# Edits to an antibody Fv against ribosomal protein bS16

The target was bacterial small ribosomal subunit protein bS16: MSVKIRLARRGAKKKPFYRIVAADVESPRDGKFLESVGTYDPMVEPAAIILNEERIRYWMGEGATPTTTVKSILKKQGFSSNPA

The starting Fv, numbered sequentially along each chain, was: VH: EVQLVESGGGLVQPGGSLRLSCAASGFTVSISDMNWVRQAPGKGLEWVGEIKSKYKSSTTHYAESVKGRFTISRDDSKNSLYLQMNSLKTEDTAVYYCARFQPEYSDDGGGHLTVAPWGQGTTVTVSS VL: DIVMTQTPLSLSVTPGQPASISCKSSQSVVDFIGIIKLNWVLQKPGQSPQRLIYEASYRSSGVPDRFSGSGSGTDFTLKISRVEAEDVGVYYCMQDKDLTTFGQGTKLEIK

In silico complex, binder last:
């Protein structure tokens, strides 16, 4: 199973709010996902980002790849896939 | 289409055992957090226990009222969830449901096509 | 265990009138990443339960917009703007932040 770490939109059309999710590559973008591992609120300044870093690290260790947008979010938050 | 079908209920004496089954279709049980919920006659809903997805190590948890007597398990090859009930008491008389509480989201951020229906339930009667 | 307390436990409403049900949790039902793990479930007479509202305020697919959920942290409300005969049943609040627990239920009847 190919797993991506991607955004899933939760908020209203003009007030976006996102979950950061581990999902099967074959899943629809806003459909079923395997685990919610964070949130991203771009409507505040600075943008509010909350990560479950332990679970993100778990999924990346299982071969999950972040999308380009999630990579940017992780970099902005100083996330390291190998903390030890 | 997501479906959950419970079976295996029946009449059993106090101290007896019974195994309930929950057959799932339209989604994969092993990658979902799954729950058992019961409803005694004329009473409210009571959570019984859960089994987490395989990605959370299939960890189980139980309500205090059933801990040590009930065991939840899963058979991935049959896409099925089980509830093994031992040392049954009259207080365990109820309709038993399996359920998936995990939500799915739509593009509008509100309603979703998803909500896994609850099954019809299976009735367990514990009586002398 | 997070205890869920509903008020009222019984409600009798004239068709077309609003109804409001309160749910109070003993602890916050907001998870680590900020998701409100509060749901409203309806059980119509003779039927299995169905989820109306998830994450405090989002309607499940097919739920009429006369149903709305609101609240924060520990205090939540389900409102029905105009009660219809088909709305009869028992309404439960349910948290799934830490294990799962249900409120006692609120029986809605038509006068």
């Amino acid at each position: 199973m190919s797993v991506k770490i991607r955004l899933a939109r939760r908020g209203a059309k003009k007030k976006p709010f996102y979950r950061i999710v581990a999902a099967d590559v074959e899943s629809p973008r806003d459909g079923k996902f395997l685990e919610s591992v964070g949130t991203y609120d771009p409507m505040v300044e600075p943008a509010a980002i909350i990560l479950n870093e332990e679970r993100i690290r778990y999924w990346m260790g299982e071969g999950a790849t972040p999308t380009t947008t999630v990579k940017s979010i992780l970099k902005k938050q100083g996330f390291s896939s190998n903390p030890a | 289409e997501v479906q959950l079908v419970e079976s295996g209920g029946g009449l059993v004496q106090p101290g007896g055992s019974l195994r309930l089954s929950c057959a799932a279709s339209g989604f994969t049980v092993s990658i979902s957090d799954m729950n058992w919920v019961r409803q005694a006659p004329g009473k409210g809903l009571e959570w019984v226990g859960e089994i987490k997805s395989k990605y959370k190590s299939s960890t189980t948890h139980y309500a205090e009222s059933v801990k040590g007597r009930f065991t939840i398990s899963r058979d991935d090859s049959k896409n099925s969830l089980y509830l093994q009930m031992n040392s049954l008491k009259t207080e365990d008389t109820a309709v038993y449901y399996c359920a998936r509480f995990q939500p799915e989201y739509s593009d509008d951020g509100g309603g979703h096509l998803t909500v896994a229906p609850w099954g019809q339930g299976t009735t367990v009667t514990v009586s002398s | 265990d997070i205890v869920m307390t509903q008020t009222p436990l019984s409600l009798s409403v004239t068709p077309g009138q609003p109804a409001s049900i309160s749910c109070k949790s003993s602890q916050s039902v907001v998870d680590f990443i900020g998701i409100i793990k509060l749901n409203w479930v309806l059980q119509k007479p003779g039927q299995s339960p169905q989820r109306l509202i998830y994450e405090a305020s989002y309607r499940s697919s097919g739920v009429p917009d006369r149903f709305s959920g609101s609240g924060s942290g520990t205090d939540f409300t389900l409102k029905i703007s105009r009660v219809e005969a088909e709305d009869v049943g028992v309404y439960y609040c349910m948290q799934d932040k830490d294990l799962t627990t249900f409120g006692q239920g609120t029986k809605l009847e038509i006068k």

All structures and binding effects were predicted, not measured, and may be mistaken.

## Heavy p.Glu104Asp and p.Gly110Thr

The first variant shortened heavy Glu104, which lay against target Lys32, and enlarged heavy Gly110, which grazed target Arg10. Both sat in CDR-H3.

Computed binding held about level, so the start remained the working design. Asp104 still met target Lys32, Thr110 found no lasting partner, and heavy Asp107 reached target Asp30. The shorter acid apparently served as well as the longer.

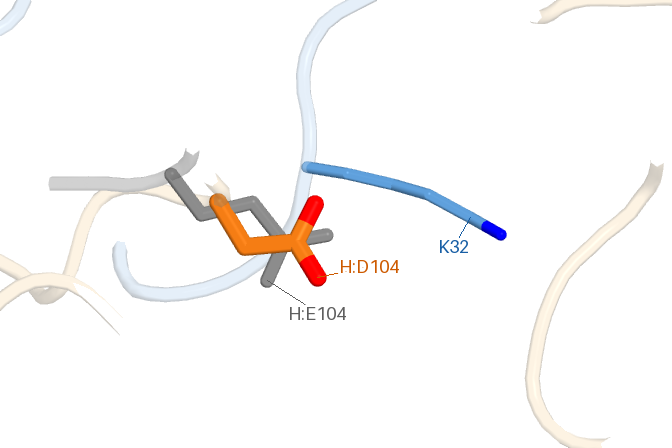
Heavy p.Glu104Asp beside target Lys32, with the old side chain gray, the new one orange and target residues blue. Each close-up shows one of several predicted models, with close polar atoms joined by dashes; the description keeps to bonds found in a majority of the models.

## Heavy p.Tyr55Leu

Leucine replaced heavy Tyr55 in CDR-H2, which rested against target Met1, Leu34 and Trp59 and hydrogen-bonded through its backbone to target Arg55.

This variant ranked far lower and was dropped. It could not be placed reliably on the target. The broad ring probably covered this hydrophobic patch in a way leucine could not.

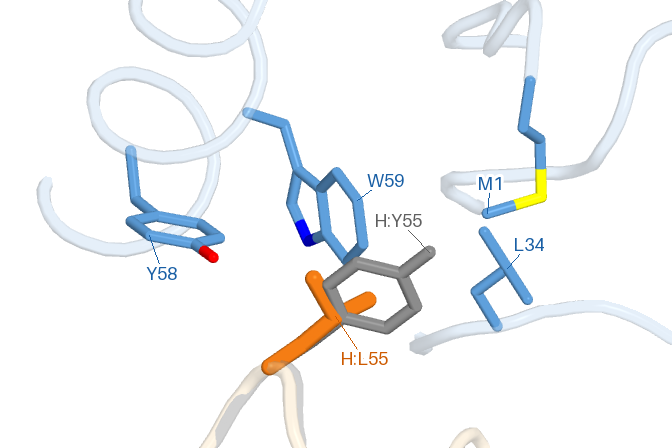
Heavy p.Tyr55Leu, laid onto the earlier design's pose, with target Met1, Leu34, Tyr58 and Trp59.

## Heavy p.Asp107Gly

This edit removed the side chain of heavy Asp107, a CDR-H3 residue without a consistent target partner in the working design.

The ranking hardly moved, and the aspartate stayed. Gly107 only brushed target Asp30, suggesting that the position contributed little in this arrangement of the loop.

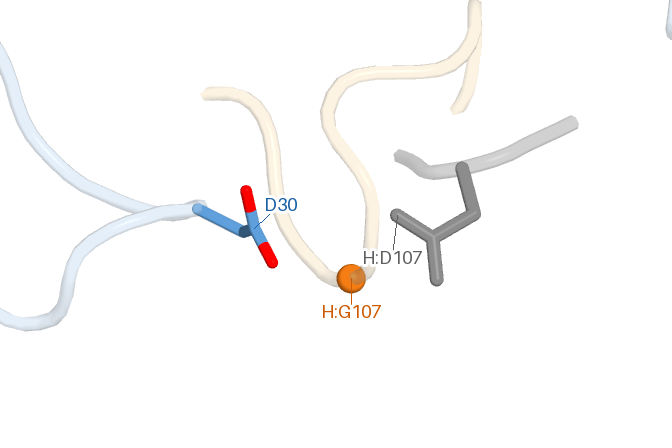
Heavy p.Asp107Gly near target Asp30, with the old binder laid onto the new pose.

## Heavy p.Tyr105Leu and light p.Glu55Asp

Heavy Tyr105 in CDR-H3 lay against target Arg19 and Phe33 and hydrogen-bonded to that arginine. Light Glu55 in CDR-L2 leaned on target Arg10 and formed salt bridges with Arg10 and Arg19. Both were exchanged for smaller residues.

Computed binding went up, and the pair entered the working design. The pose shifted: Leu105 lightly touched target Arg6, Ala8, Val21, Ala23, Asp30 and Phe33, while Asp55 preserved the salt bridges. Heavy Gln102 and Pro103 gained contact with target Phe33, and heavy His112 with target Arg9, although light Ile33 lost its packing against target Thr39. Smaller side chains may have let CDR-H3 settle more fully, but neither edit could be credited alone.

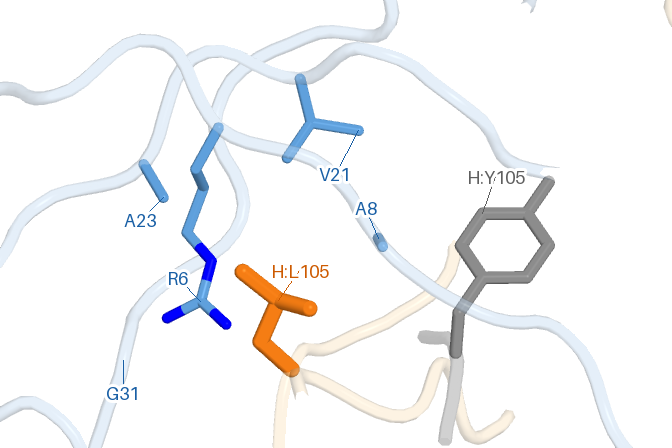
Heavy p.Tyr105Leu with target Arg6, Ala8, Val21, Ala23 and Gly31, the old binder laid onto the new pose.

## Light p.Tyr54Lys

Light Tyr54, a framework residue, lay along target Arg10 and hydrogen-bonded to the backbone of target Gly11. Lysine took its place.

Computed binding went down sharply, so the tyrosine was retained. No dependable complex emerged. A likely reason was that an aromatic face suited to arginine had given way to a repelling positive charge.

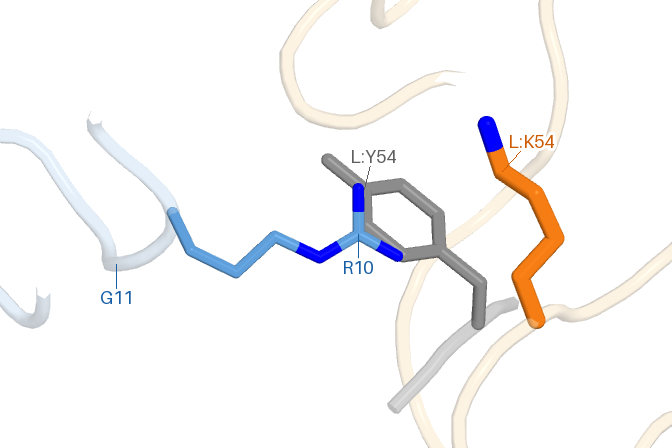
Light p.Tyr54Lys with target Arg10 and Gly11.

## Heavy p.Gln102Met and light p.Phe32Glu

Methionine replaced heavy Gln102, which touched target Phe33 from CDR-H3, and glutamate replaced light Phe32, which touched target Asn52 from CDR-L1.

The variant ranked higher and became the working design. Met102 stayed against target Phe33, and Glu32 hydrogen-bonded to target Asn52. Each plausibly matched its partner better, nonpolar with aromatic and polar with amide, though their effects were not separated.

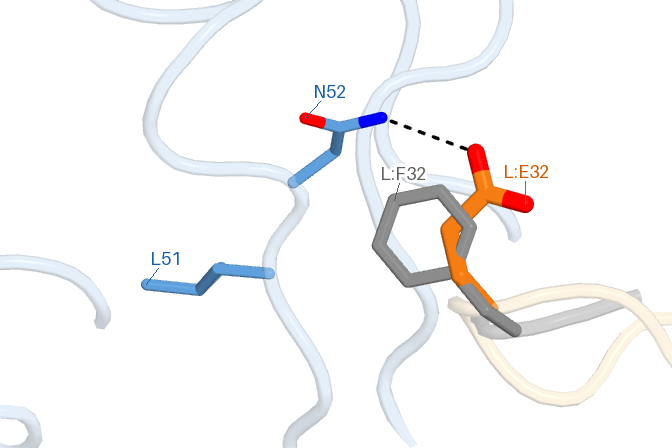
Light p.Phe32Glu with target Leu51 and Asn52.

## Heavy p.Tyr55Leu in the updated background

The leucine edit recurred while heavy Tyr55 still contacted target Met1, Leu34 and Trp59 and made its backbone hydrogen bond to target Arg55.

It ranked lower than the working design and was set aside. This time a pose was available: Leu55 retained target Leu34 and Trp59 but lost Met1 and the Arg55 bond, and heavy Lys56 parted from target Glu35. This supported the inference that leucine was too small to span the patch.

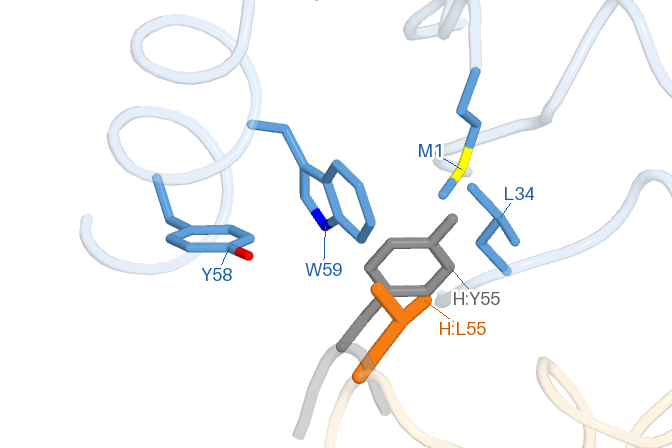
Heavy p.Tyr55Leu with target Met1, Leu34, Tyr58 and Trp59.

## Light p.Ile33His

Light Ile33 in CDR-L1 nestled among target Ser36, Val37, Gly38, Ile50 and Asn52, its backbone hydrogen-bonded to target Thr39.

With histidine there, computed binding went down steeply, and the edit was discarded. The docking became uncertain. A flat, polar ring probably fitted these strands less well than a branched hydrocarbon.

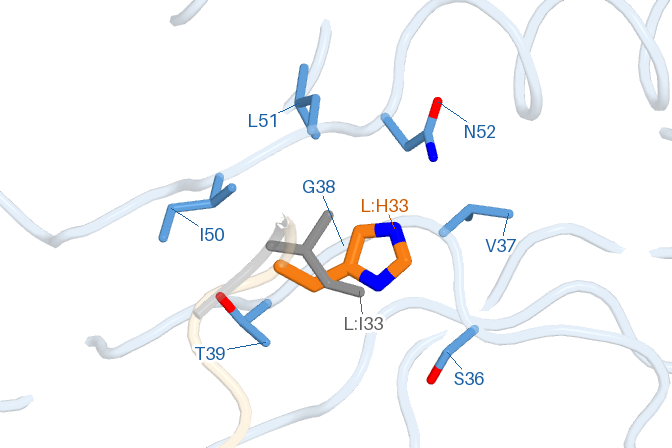
Light p.Ile33His with target Ser36 to Thr39 and Ile50 to Asn52.

## Light p.Asp55Ser

Serine removed the charge of light Asp55, the salt-bridge partner of target Arg10 and Arg19.

The result ranked far lower, leaving the working design unchanged. Its contacts could not be assigned with confidence. Since glutamate and aspartate had both bridged the arginines, the missing negative charge was the likely cause.

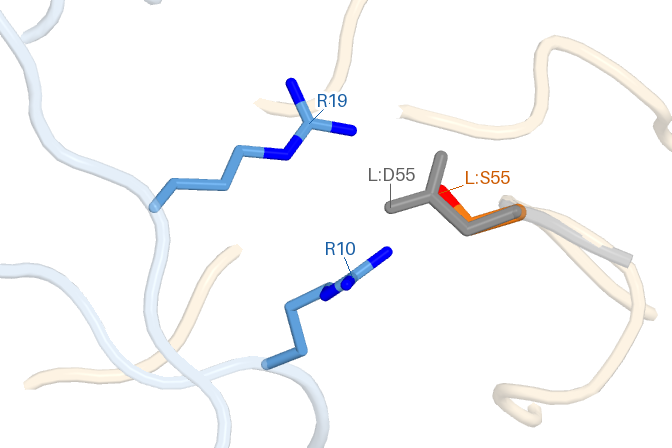
Light p.Asp55Ser, laid onto the earlier design's pose, with target Arg10 and Arg19.

## Heavy p.Leu105Phe and light p.Tyr58His

Heavy Leu105, by now resting on target Phe33, became phenylalanine. Light Tyr58 in CDR-L2, which flanked target Arg10, became histidine.

Computed binding went down by a wide margin, and neither edit was kept. Yet Phe105 contacted target Ala8, Arg19, Val21 and Phe33, and His58 still met target Arg10. The contacts did not explain the loss or reveal which edit caused it.

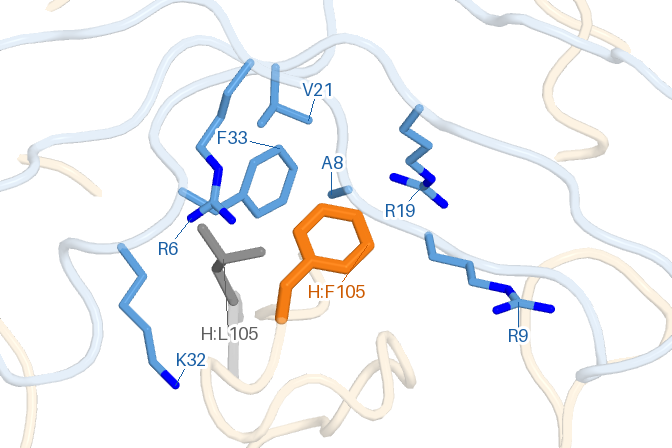
Heavy p.Leu105Phe with target Arg6, Ala8, Arg9, Arg19, Val21, Lys32 and Phe33.

## Heavy p.Arg100Asp and light p.Asp55Ser

One edit reversed the charge of heavy Arg100 in CDR-H3, which skimmed target Asp30. The other again removed the light-chain acid that bridged target Arg10 and Arg19.

The pair ranked far lower and was dropped, with no trustworthy pose. The serine edit had produced a large loss on its own, so the effect of heavy Asp100 remained unknown.

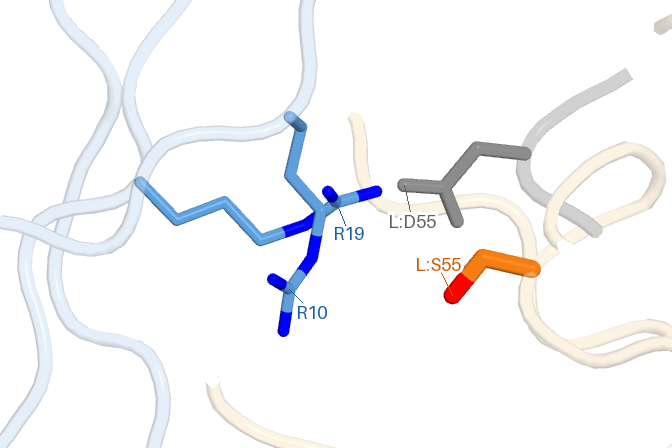
Light p.Asp55Ser with target Arg10 and Arg19.

## Light p.Ile33Gln and p.Tyr54Asn

Amide side chains replaced light Ile33, seated on the target strands around Val37 and Ile50, and light Tyr54, the partner of target Arg10 and Gly11.

Computed binding went down, and the working design stood. Gln33 hydrogen-bonded to target Ser36 and the backbones of Ser36 and Gly38, but no longer touched Ile50 or Asn52. Asn54 scarcely reached target Arg10, and light Glu32 lost its bond to target Asn52. The new hydrogen bonds apparently did not repay these losses, though either edit could have been responsible.

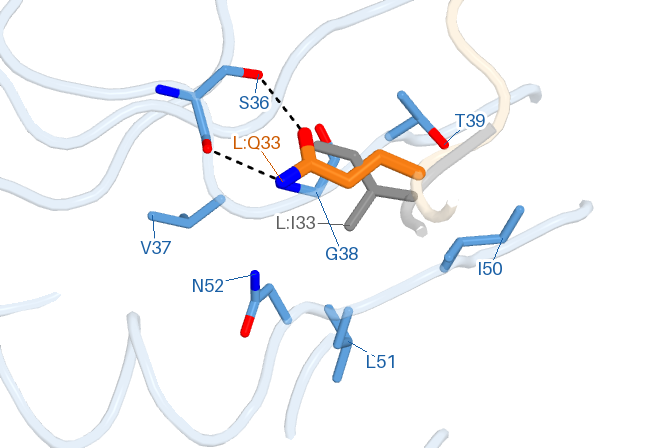
Light p.Ile33Gln with target Ser36 to Thr39 and Ile50 to Asn52.

## Heavy p.Met102Thr

Heavy Met102, lying against target Phe33, was shortened to threonine.

The two designs ranked about equally, and methionine stayed. Thr102 made only glancing contact with target Phe33, so close packing from this position seemed dispensable.

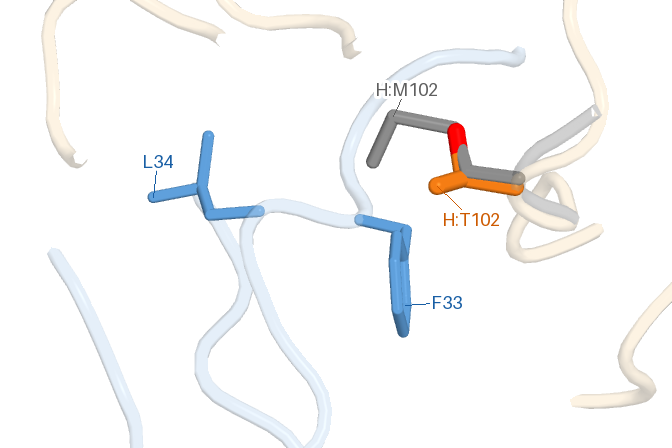
Heavy p.Met102Thr with target Phe33 and Leu34.

## Heavy p.Val115Gly

Glycine replaced heavy Val115, near the end of CDR-H3, which had no persistent contact with the target.

Computed binding went up, and the edit joined the working design. Gly115 had no steady partner either, but heavy Glu104 gained a backbone-to-backbone hydrogen bond with target Gly11, and heavy Thr114 bonded to target Asp30 through both backbone and side chain. Heavy Met102 left target Phe33. Glycine's backbone freedom may have allowed the loop to reseat.

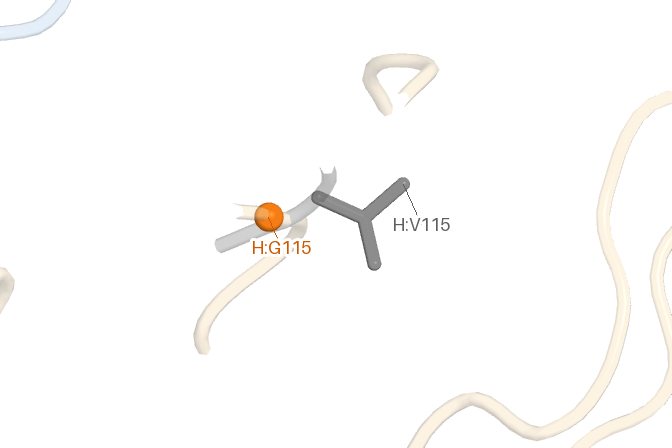
Heavy p.Val115Gly, with no target residue close enough to be drawn.

## Light p.Gly34Phe

This edit added a large ring at light Gly34 in CDR-L1, which only just reached target Ile50.

The variant ranked lower and was not adopted. Phe34 pressed against target Ile50, but heavy Tyr55 lost contact with target Met1. The added bulk may have nudged the Fv, trading a local contact for one elsewhere.

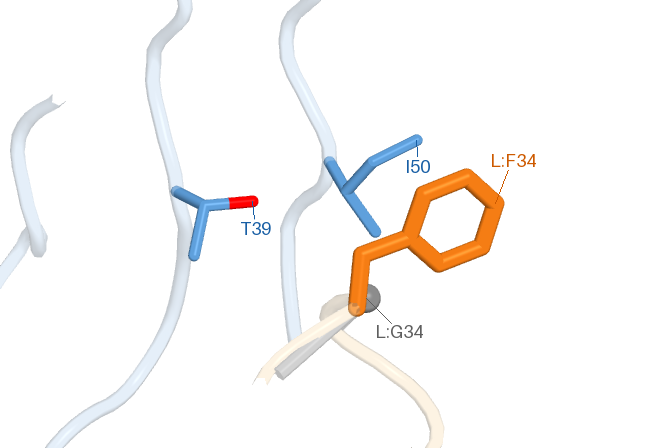
Light p.Gly34Phe with target Thr39 and Ile50.

## Heavy p.Asp107Glu and light p.Asp55Tyr

Heavy Asp107, which now touched target Arg6 and Phe33 and formed a salt bridge with that arginine, was lengthened. Light Asp55, still paired with target Arg10 and Arg19, became tyrosine.

Computed binding went down greatly, and both aspartates were retained. No convincing placement was found. Losing the light-chain charge probably sufficed, as with serine, although a cost from heavy Glu107 could not be excluded.

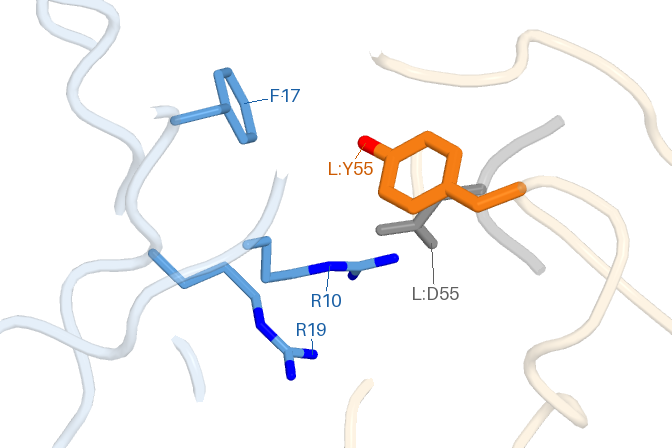
Light p.Asp55Tyr with target Arg10, Phe17 and Arg19.

## The edits carried forward

The best design combined heavy p.Gln102Met, p.Tyr105Leu and p.Val115Gly with light p.Phe32Glu and p.Glu55Asp. It ranked far higher than the start, and its interface was predicted with confidence.

Its sequence was: VH: EVQLVESGGGLVQPGGSLRLSCAASGFTVSISDMNWVRQAPGKGLEWVGEIKSKYKSSTTHYAESVKGRFTISRDDSKNSLYLQMNSLKTEDTAVYYCARFMPELSDDGGGHLTGAPWGQGTTVTVSS VL: DIVMTQTPLSLSVTPGQPASISCKSSQSVVDEIGIIKLNWVLQKPGQSPQRLIYDASYRSSGVPDRFSGSGSGTDFTLKISRVEAEDVGVYYCMQDKDLTTFGQGTKLEIK

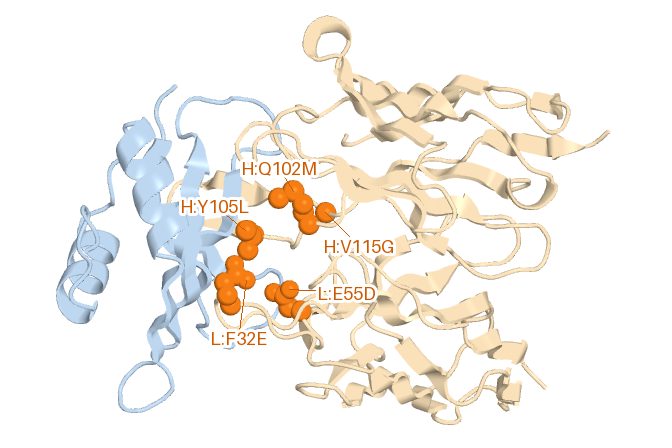
The whole final complex, with the target pale blue, the binder pale orange and side chains that differ from the start as orange spheres.

## What the predictions favored

Around target Arg10 and Arg19, the predictions favored an acid at light 55, flanked by tyrosines at light 54 and 58. They also favored a broad aromatic at heavy 55 over target Met1, Leu34 and Trp59. Along the target strands bearing Val37 and Ile50, the preferred arrangement was a branched hydrophobe at light 33 and glycine at light 34, possibly helped by a hydrogen-bond partner for target Asn52 at light 32.

In CDR-H3, the highest-ranked design had leucine at heavy 105 against target Phe33, aspartate at heavy 107 beside target Arg6, and glycine at heavy 115, which seemed to act through loop shape. Heavy 102 was tolerant.

The edits to avoid, by these predictions, were neutralizing light 55, putting a positive charge at light 54, shrinking heavy 55, making light 33 polar and adding bulk at light 34. Extra contacts alone did not guarantee better computed binding.